The chemical problem at this site is how to cover a patch of leucine, alanine and proline while satisfying the charged side chains and backbone groups around it. The target is a bacterial PIN domain-containing protein, and the binder is a helical minibinder of 90 residues. Nothing here is measured experimentally: the structures and the effects on binding are all computational predictions.

Target sequence: MFPTQCDSRDAIARDRVKFKRVVFDTNVVLSALLFRSGSLAPLRRMWSSHACTPLVSAAMAEELLRALSYPKFRLNQHERDALLLEYLPHCEAVTVPSALPILPECRDANDRMVLALAVAANADALVTGDRDLLALDDRFVIPIIAPARFLKRS

Starting binder: NEEEREKELEELLEKILERYAEELEEVLDDGGLSPEEKRKRSFREFREFLRSMGKRARERGLDPEKLLEVVIRIYIEFKVEYQEKWRRSQ

Co-folded model of the target and the binder:
């Protein structure tokens, strides 16, 4: 068995695929929108310039709204609307079936919804800082990538 | 009561969404617009839709967070419906 040659071709092929249609978990989106000088802020330009297309479901959009509504951010309605406008219009919307596909076991309903969206949309990648999700990368059909790594490969 | 306010909000949303859908269809059906122009116009119409909803909710004393939850769900469902029109217009 010569796993290095075949494994290298598979890895190179996956690395050559541009991440065009991407799921970003809610905390990544929130960080990009709220922290203009933060390390994730460049994602906003990637979305508006169509360097990649963020994928969204109704459930994920509702969660983003709830996160933007947390009292600690002290955002008024106009500010929340402006932040949603920087993101949602650039998204490709996806219907996630009520019958969920077979997914890796996870306890957090938000993690399950993110994985379900990635599968339902046939996403090129899932970008998250969540260590539990990142640990699934070697046994999930869609690459799961940390935000810093995603930004370097873009 | 909360149920009556929620029903009033839904009725307001339906009227505003009907107008937004008509405006979006006019943009998508306009053969003189490039795909990029259609995207910019559709983005502008969504922005104006959100501003109008927030203003009207405040004028009526309705809960703006509840309004946004309903609006966001409807927008995403609506966007799914119209994404094939977007692709054909490109």
């Amino acid at each position: 068995m010569f796993p290095t040659q075949c494994d290298s071709r598979d890895a190179i092929a996956r690395d050559r695929v541009k991440f065009k249609r991407v799921v970003f978990d809610t905390n990544v989106v929130l960080s990009a929108l709220l922290f203009r000088s933060g390390s994730l802020a460049p994602l906003r330009r990637m979305w508006s310039s169509h360097a990649c297309t963020p994928l969204v479901s109704a459930a994920m959009a509702e969660e983003l709204l709830r996160a933007l509504s947390y009292p600690k951010f002290r955002l008024n309605q106009h500010e929340r609307d402006a932040l949603l406008l920087e993101y949602l219009p650039h998204c490709e919307a996806v219907t996630v079936p009520s019958a969920l596909p077979i997914l890796p076991e996870c306890r957090d309903a938000n993690d399950r919804m993110v994985l379900a969206l990635a599968v339902a949309a046939n996403a090129d990648a899932l970008v998250t800082g969540d260590r539990d999700l990142l640990a699934l990368d070697d046994r999930f059909v869609i690459p799961i990538i940390a935000p810093a790594r995603f930004l370097k490969r873009s | 009561n909360e149920e009556e306010r929620e029903k009033e909000l839904e009725e307001l949303l339906e009227k505003i969404l009907e107008r937004y859908a008509e405006e979006l269809e006019e943009v998508l059906d306009d053969g003189g617009l490039s795909p990029e122009e259609k995207r910019k116009r559709s983005f502008r119409e969504f922005r104006e839709f959100l501003r109008s909803m927030g203003k009207r909710a405040r004028e009526r004393g309705l809960d703006p967070e509840k309004l946004l939850e309903v609006v966001i769900r409807i927008y995403i469902e609506f966007k799914v419906e119209y994404q094939e029109k977007w692709r054909r217009s490109q």

At the start, the binder's second helix lies over the target's Leu85 and Pro89. Its third helix runs from the target's Gln77, past Leu65 and Ala61, to the loop bearing Glu92, Ala93 and Val94.

The first candidate, F43K, is a predicted gain for binding. The binder's Phe43 rests on the target's Leu85 and Pro89; lysine keeps those contacts and adds a salt bridge to the target's Glu86. Lysine probably suits this edge of the greasy patch because it has a hydrocarbon stem and a charged tip, although the bridge does not persist in later models. The mutation is carried forward.

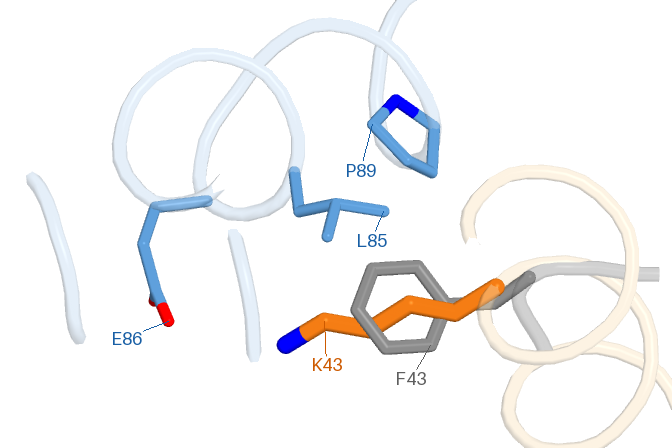
F43K beside the target's Leu85, Glu86 and Pro89, with the old side chain gray, the new one orange and target residues blue. These views use one predicted model apiece and draw its polar contacts as dashes; the text counts only contacts that most of the models share.

M53V, in the binder's second helix, strengthens predicted binding. Neither methionine nor valine steadily touches the target. Elsewhere, hydrogen bonds appear from the binder's Arg58 to the target's Gln77 and from the binder's Glu65 to the target's Ser69, so the smaller residue may act indirectly, by letting the helices settle differently. Val53 stays.

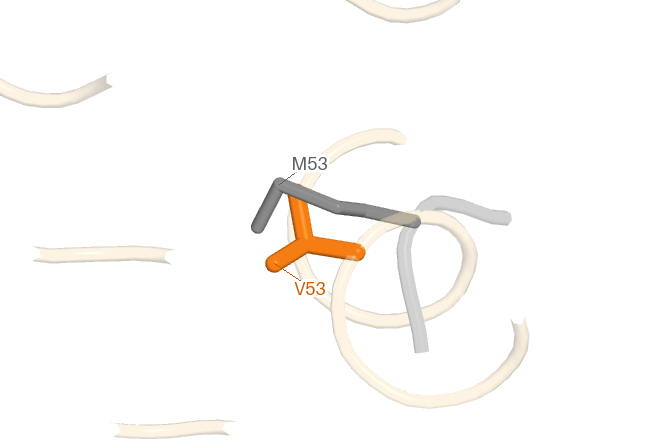
M53V, with no target residue close enough to be drawn.

P64V with E65V is computed to be worse than the best design so far. At binder position 64, valine touches the target's Gln77 just as proline does. At 65, it still touches the target's Ser69 but gives up glutamate's hydrogen bond to it, along with a salt bridge to the target's Arg80. Either mutation could be responsible, and neither is kept.

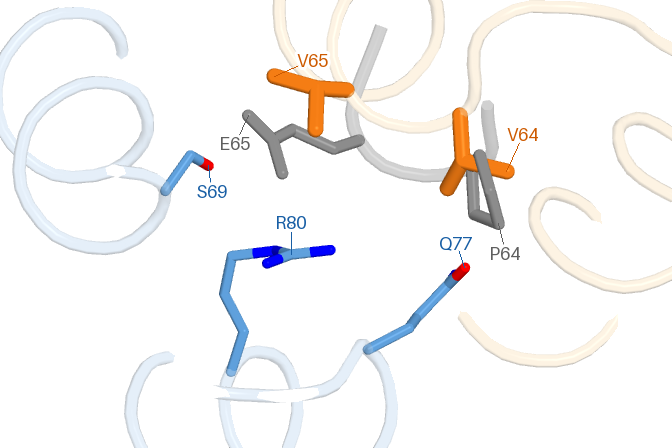
P64V and E65V near the target's Ser69, Gln77 and Arg80.

Applied alone to the best design so far, E65V is predicted to be roughly binding-neutral. The hydrogen bond and salt bridge again disappear, leaving valine against the target's Arg80, so those polar contacts seem to be worth little overall. That points to P64V, alone or in combination, as the source of the previous loss, perhaps because proline helps set the start of the third helix. The binder keeps Glu65.

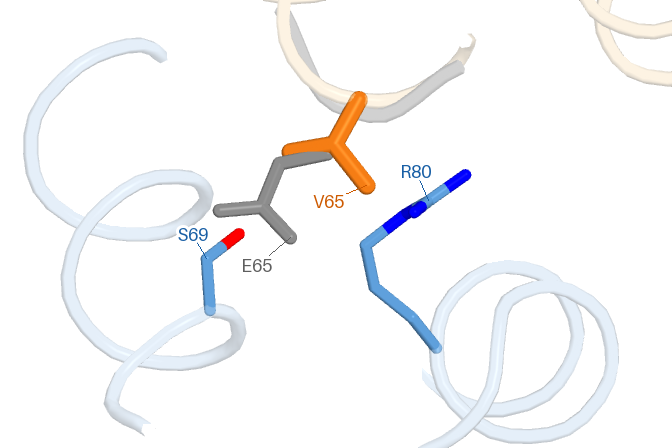
E65V beside the target's Ser69 and Arg80.

Against the target, the candidate with E45V, R58A, L62Q and R87K is modelled to perform better than the best design so far. Of these binder residues, only Arg58 has a steady target contact beforehand, its hydrogen bond to Gln77, and alanine removes it. The binder's Glu69 newly meets the target's Arg66, but the contacts do not really explain the gain. All four mutations go forward, with no individual credit.

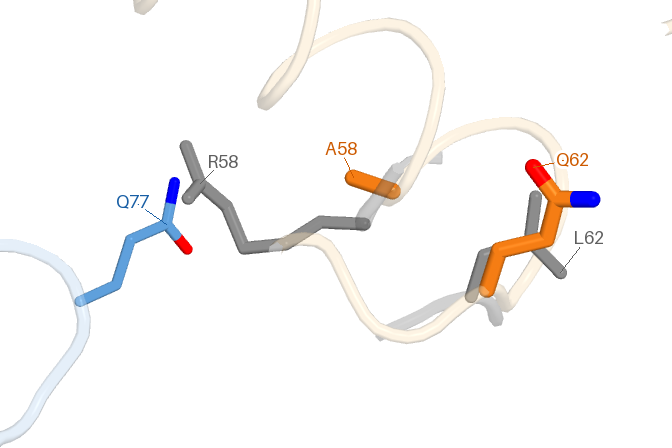
R58A and L62Q near the target's Gln77.

Together, E11K, R51A and L68Q are a large predicted loss for binding. Binder positions 11 and 51 have no steady target contact. The binder's Leu68 sits against the target's Leu65, and glutamine keeps that contact while adding a hydrogen bond to the target's Asp81. However, the binder's Phe46 and Leu50 lose hold of the target's Leu84 and Leu85, respectively. I suspect the cost of putting an amide in a hydrophobic spot, though L68Q is not isolated. The set is dropped.

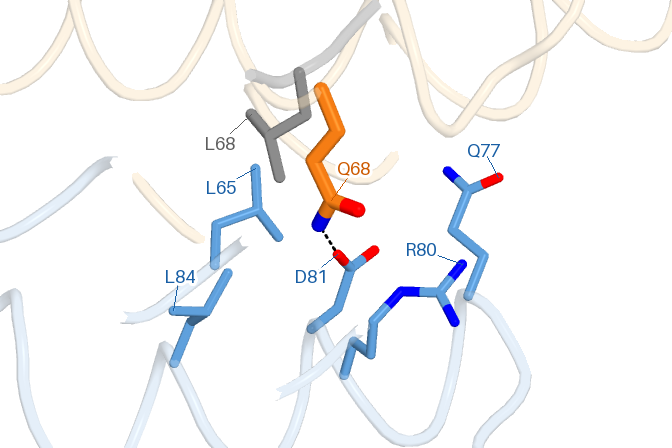
L68Q among the target's Leu65, Gln77, Arg80, Asp81 and Leu84.

The pair R56L and V80A strengthens binding in the prediction. Binder position 56 stays clear of the target, while Ala80 touches the target's Ala93 and Val94 just as valine does. The binder's Arg73 also gains contact with the target's Ala59. A smaller side chain may let the third helix sit more snugly, but R56L could contribute too. Both are retained.

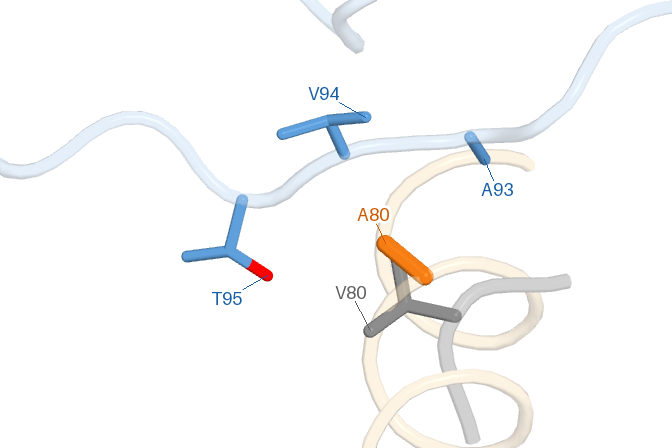
V80A against the target's Ala93, Val94 and Thr95.

K43W with E81F comes out far worse, computationally, than the best design so far. Tryptophan covers the target's Leu85 and Pro89 as lysine does, and phenylalanine loses the faint contact between the binder's Glu81 and the target's Thr95. Lysine has already beaten one aromatic residue at binder position 43, so a ring may be unwelcome there, though an exposed Phe81 could also be costly. Neither is adopted.

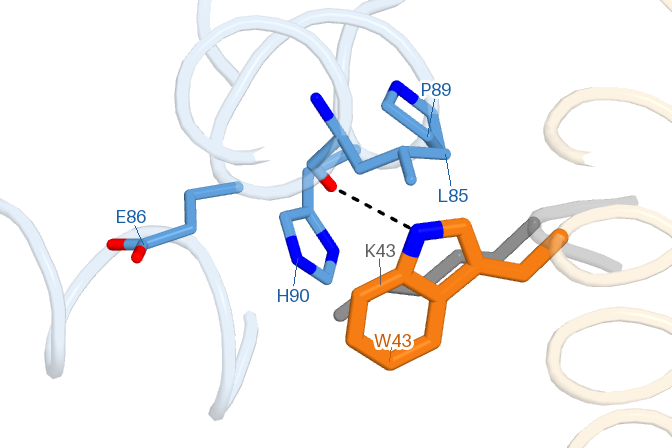
K43W beside the target's Leu85, Glu86, Pro89 and His90.

Applied to the best design so far, L50Y with E65Y strongly disfavors predicted binding. The binder's Tyr50 keeps leucine's contacts with the target's Asp81 and Leu85 and adds a hydrogen bond to that aspartate, while Tyr65 loses the hydrogen bond to the target's Ser69. Meanwhile the binder's Lys43 and Phe46 both leave the target's Leu85, and Phe46 leaves Leu84 too. The added bulk plausibly displaces the second helix, at a cost the new bond cannot repay. Both are set aside.

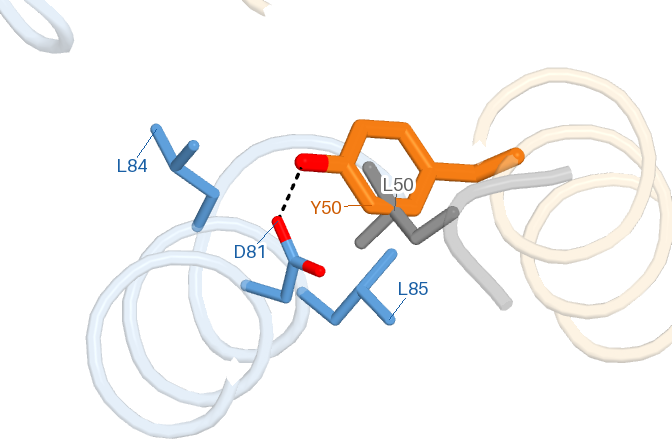
L50Y beside the target's Asp81, Leu84 and Leu85.

The candidate carrying D29N, R47K and R51A is expected to perform better against the target than the best design so far. The binder's Lys47 lies on the target's Leu85 as arginine does, and the other positions make no steady contact, so the interface offers no clear explanation. All three are carried forward. R51A also belongs to the earlier losing set with E11K and L68Q, which makes it an unlikely cause of that loss.

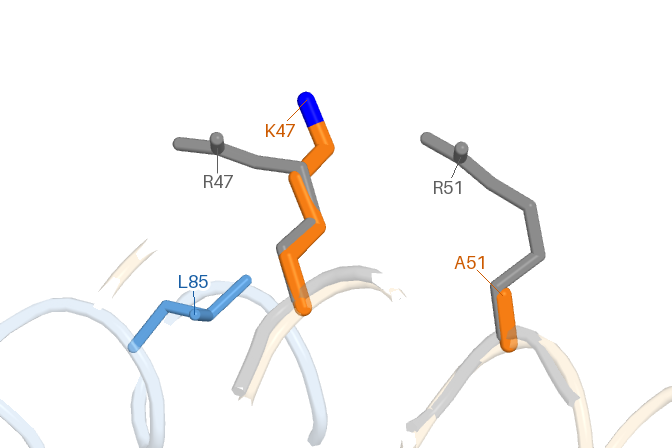
R47K and R51A near the target's Leu85.

A80L is a large loss for predicted binding. Leucine touches the same target residues as alanine, Ala93 and Val94, and some contacts form nearby. Farther away, though, the binder's Arg73 and Glu77 part from the target's Ala59 and Ala58, and the binder's Leu50 from the target's Leu85. Leucine seems to act as a wedge, which fits the earlier gain when valine gives way to alanine. Ala80 stays.

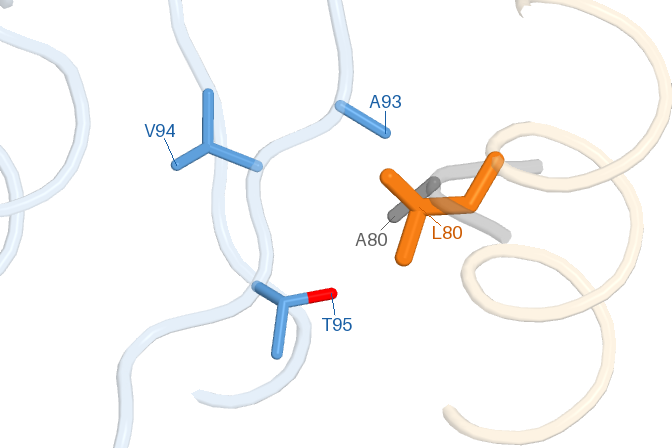
A80L against the target's Ala93, Val94 and Thr95.

F46Y in the binder greatly weakens modelled binding. Either ring sits among the target's Leu84, Leu85, Leu88 and Pro89, but tyrosine's hydroxyl gains no hydrogen bond to the target, and the binder's Leu50 loses the target's Leu85. The likely penalty is burying a polar group in wholly hydrophobic surroundings. Phe46 is kept.

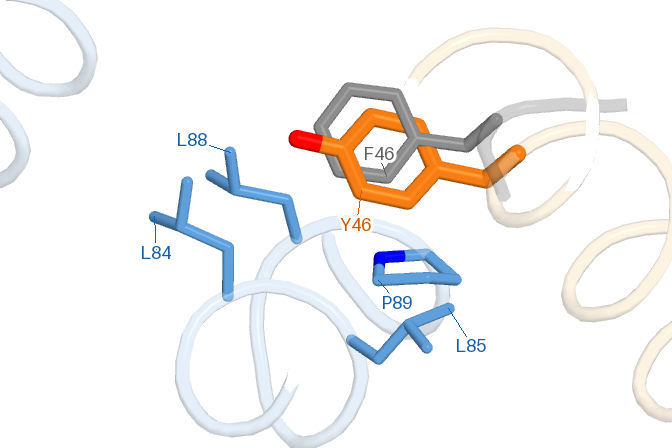
F46Y among the target's Leu84, Leu85, Leu88 and Pro89.

The combination of K47W, K79T, E84L and K87R is computed to be far worse than the best design so far. The binder's Lys79 hydrogen-bonds to the backbone of the target's Leu88, Pro89 and Cys91; threonine, much shorter, loses these bonds and keeps only the contact with Ala93. In the binder, Trp47 still touches the target's Leu85, Arg87 preserves a salt bridge to the target's Glu92, and Leu84 loses a marginal contact with the target's Thr95. K79T is the natural suspect, without being isolated, and none is kept.

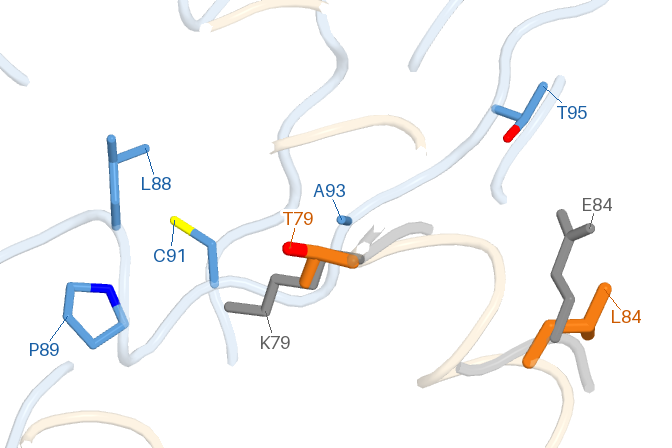
K79T and E84L near the target's Leu88, Pro89, Cys91, Ala93 and Thr95.

Applied to the best design so far, R73L is predicted to disfavor binding strongly. The binder's Arg73 lies along the target's Ala58 and Ala59 and forms a salt bridge with its Glu62. Leucine still touches Ala58 and Glu62, but loses Ala59 and the bridge. It probably crowds the carboxylate without offering a compensating charge, and arginine remains.

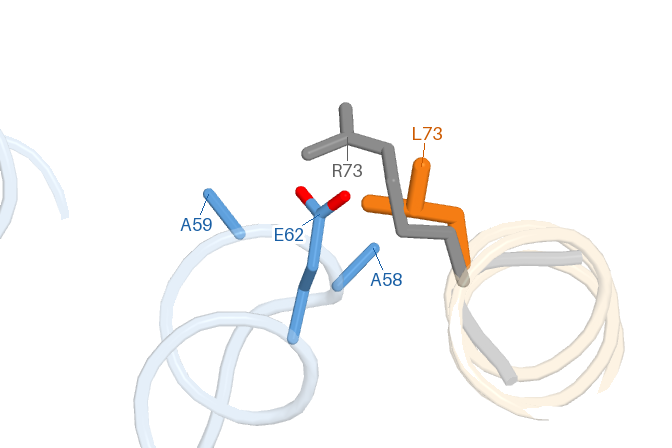
R73L beside the target's Ala58, Ala59 and Glu62.

Against the target, the I72T form performs far worse in the calculation than the best design so far. The binder's Ile72 leans on the target's Glu62, whereas threonine touches Ala61. The binder's Glu69 gains a salt bridge to the target's Arg66, but binder residues Leu50, Glu65 and Arg73 all lose contacts. A smaller, polar side chain presumably fills this space poorly and lets the interface shift. Ile72 is retained.

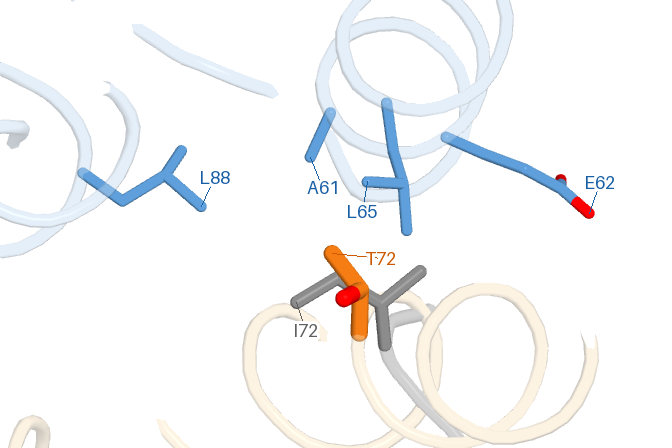
I72T among the target's Ala61, Glu62, Leu65 and Leu88.

S42G is essentially binding-neutral in the prediction. Neither serine nor glycine at this position in the binder's second helix steadily touches the target, so there is little at the interface to change. The binder keeps Ser42.

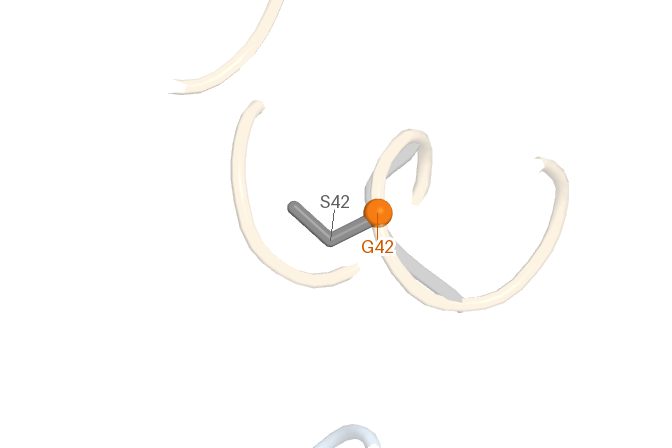
S42G, with no target residue near enough to be shown.

The best design overall is the candidate that adds D29N, R47K and R51A, and it inherits F43K, E45V, M53V, R56L, R58A, L62Q, V80A and R87K. It is predicted to bind far better than the starting design, and its interface is modelled with confidence.

Final binder: NEEEREKELEELLEKILERYAEELEEVLNDGGLSPEEKRKRSKRVFKEFLASVGKLAAERGQDPEKLLEVVIRIYIEFKAEYQEKWKRSQ

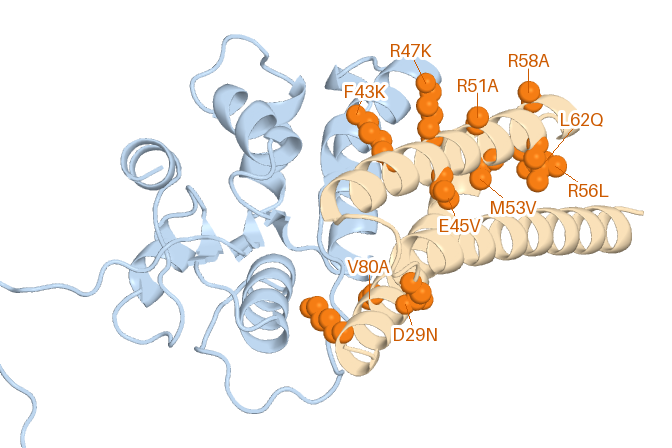
The whole final complex, with the target pale blue, the binder pale orange and side chains that differ from the start as orange spheres.

The predictions favor a binder with a closely fitted hydrophobic center. That means phenylalanine at binder position 46 against the target's Leu84, Leu85, Leu88 and Pro89, isoleucine at 72, and probably leucines at 50 and 68 for the target's Leu85 and Leu65. Binder position 80, facing the target's Ala93 and Val94, does best small, and proline appears preferable to valine at 64.

Around that center, the models favor long, positively charged side chains: the binder's Lys43 over the target's Leu85 and Pro89, its Arg73 paired with the target's Glu62, and, less certainly, its Lys79 reaching the target backbone at Leu88, Pro89 and Cys91. Either lysine or arginine at binder position 87 can pair with the target's Glu92, while position 65 tolerates valine in place of glutamate. The predictions argue against polar groups in the hydrophobic center, extra bulk at binder position 80, aromatic rings at 43, and trading established packing for a new hydrogen bond.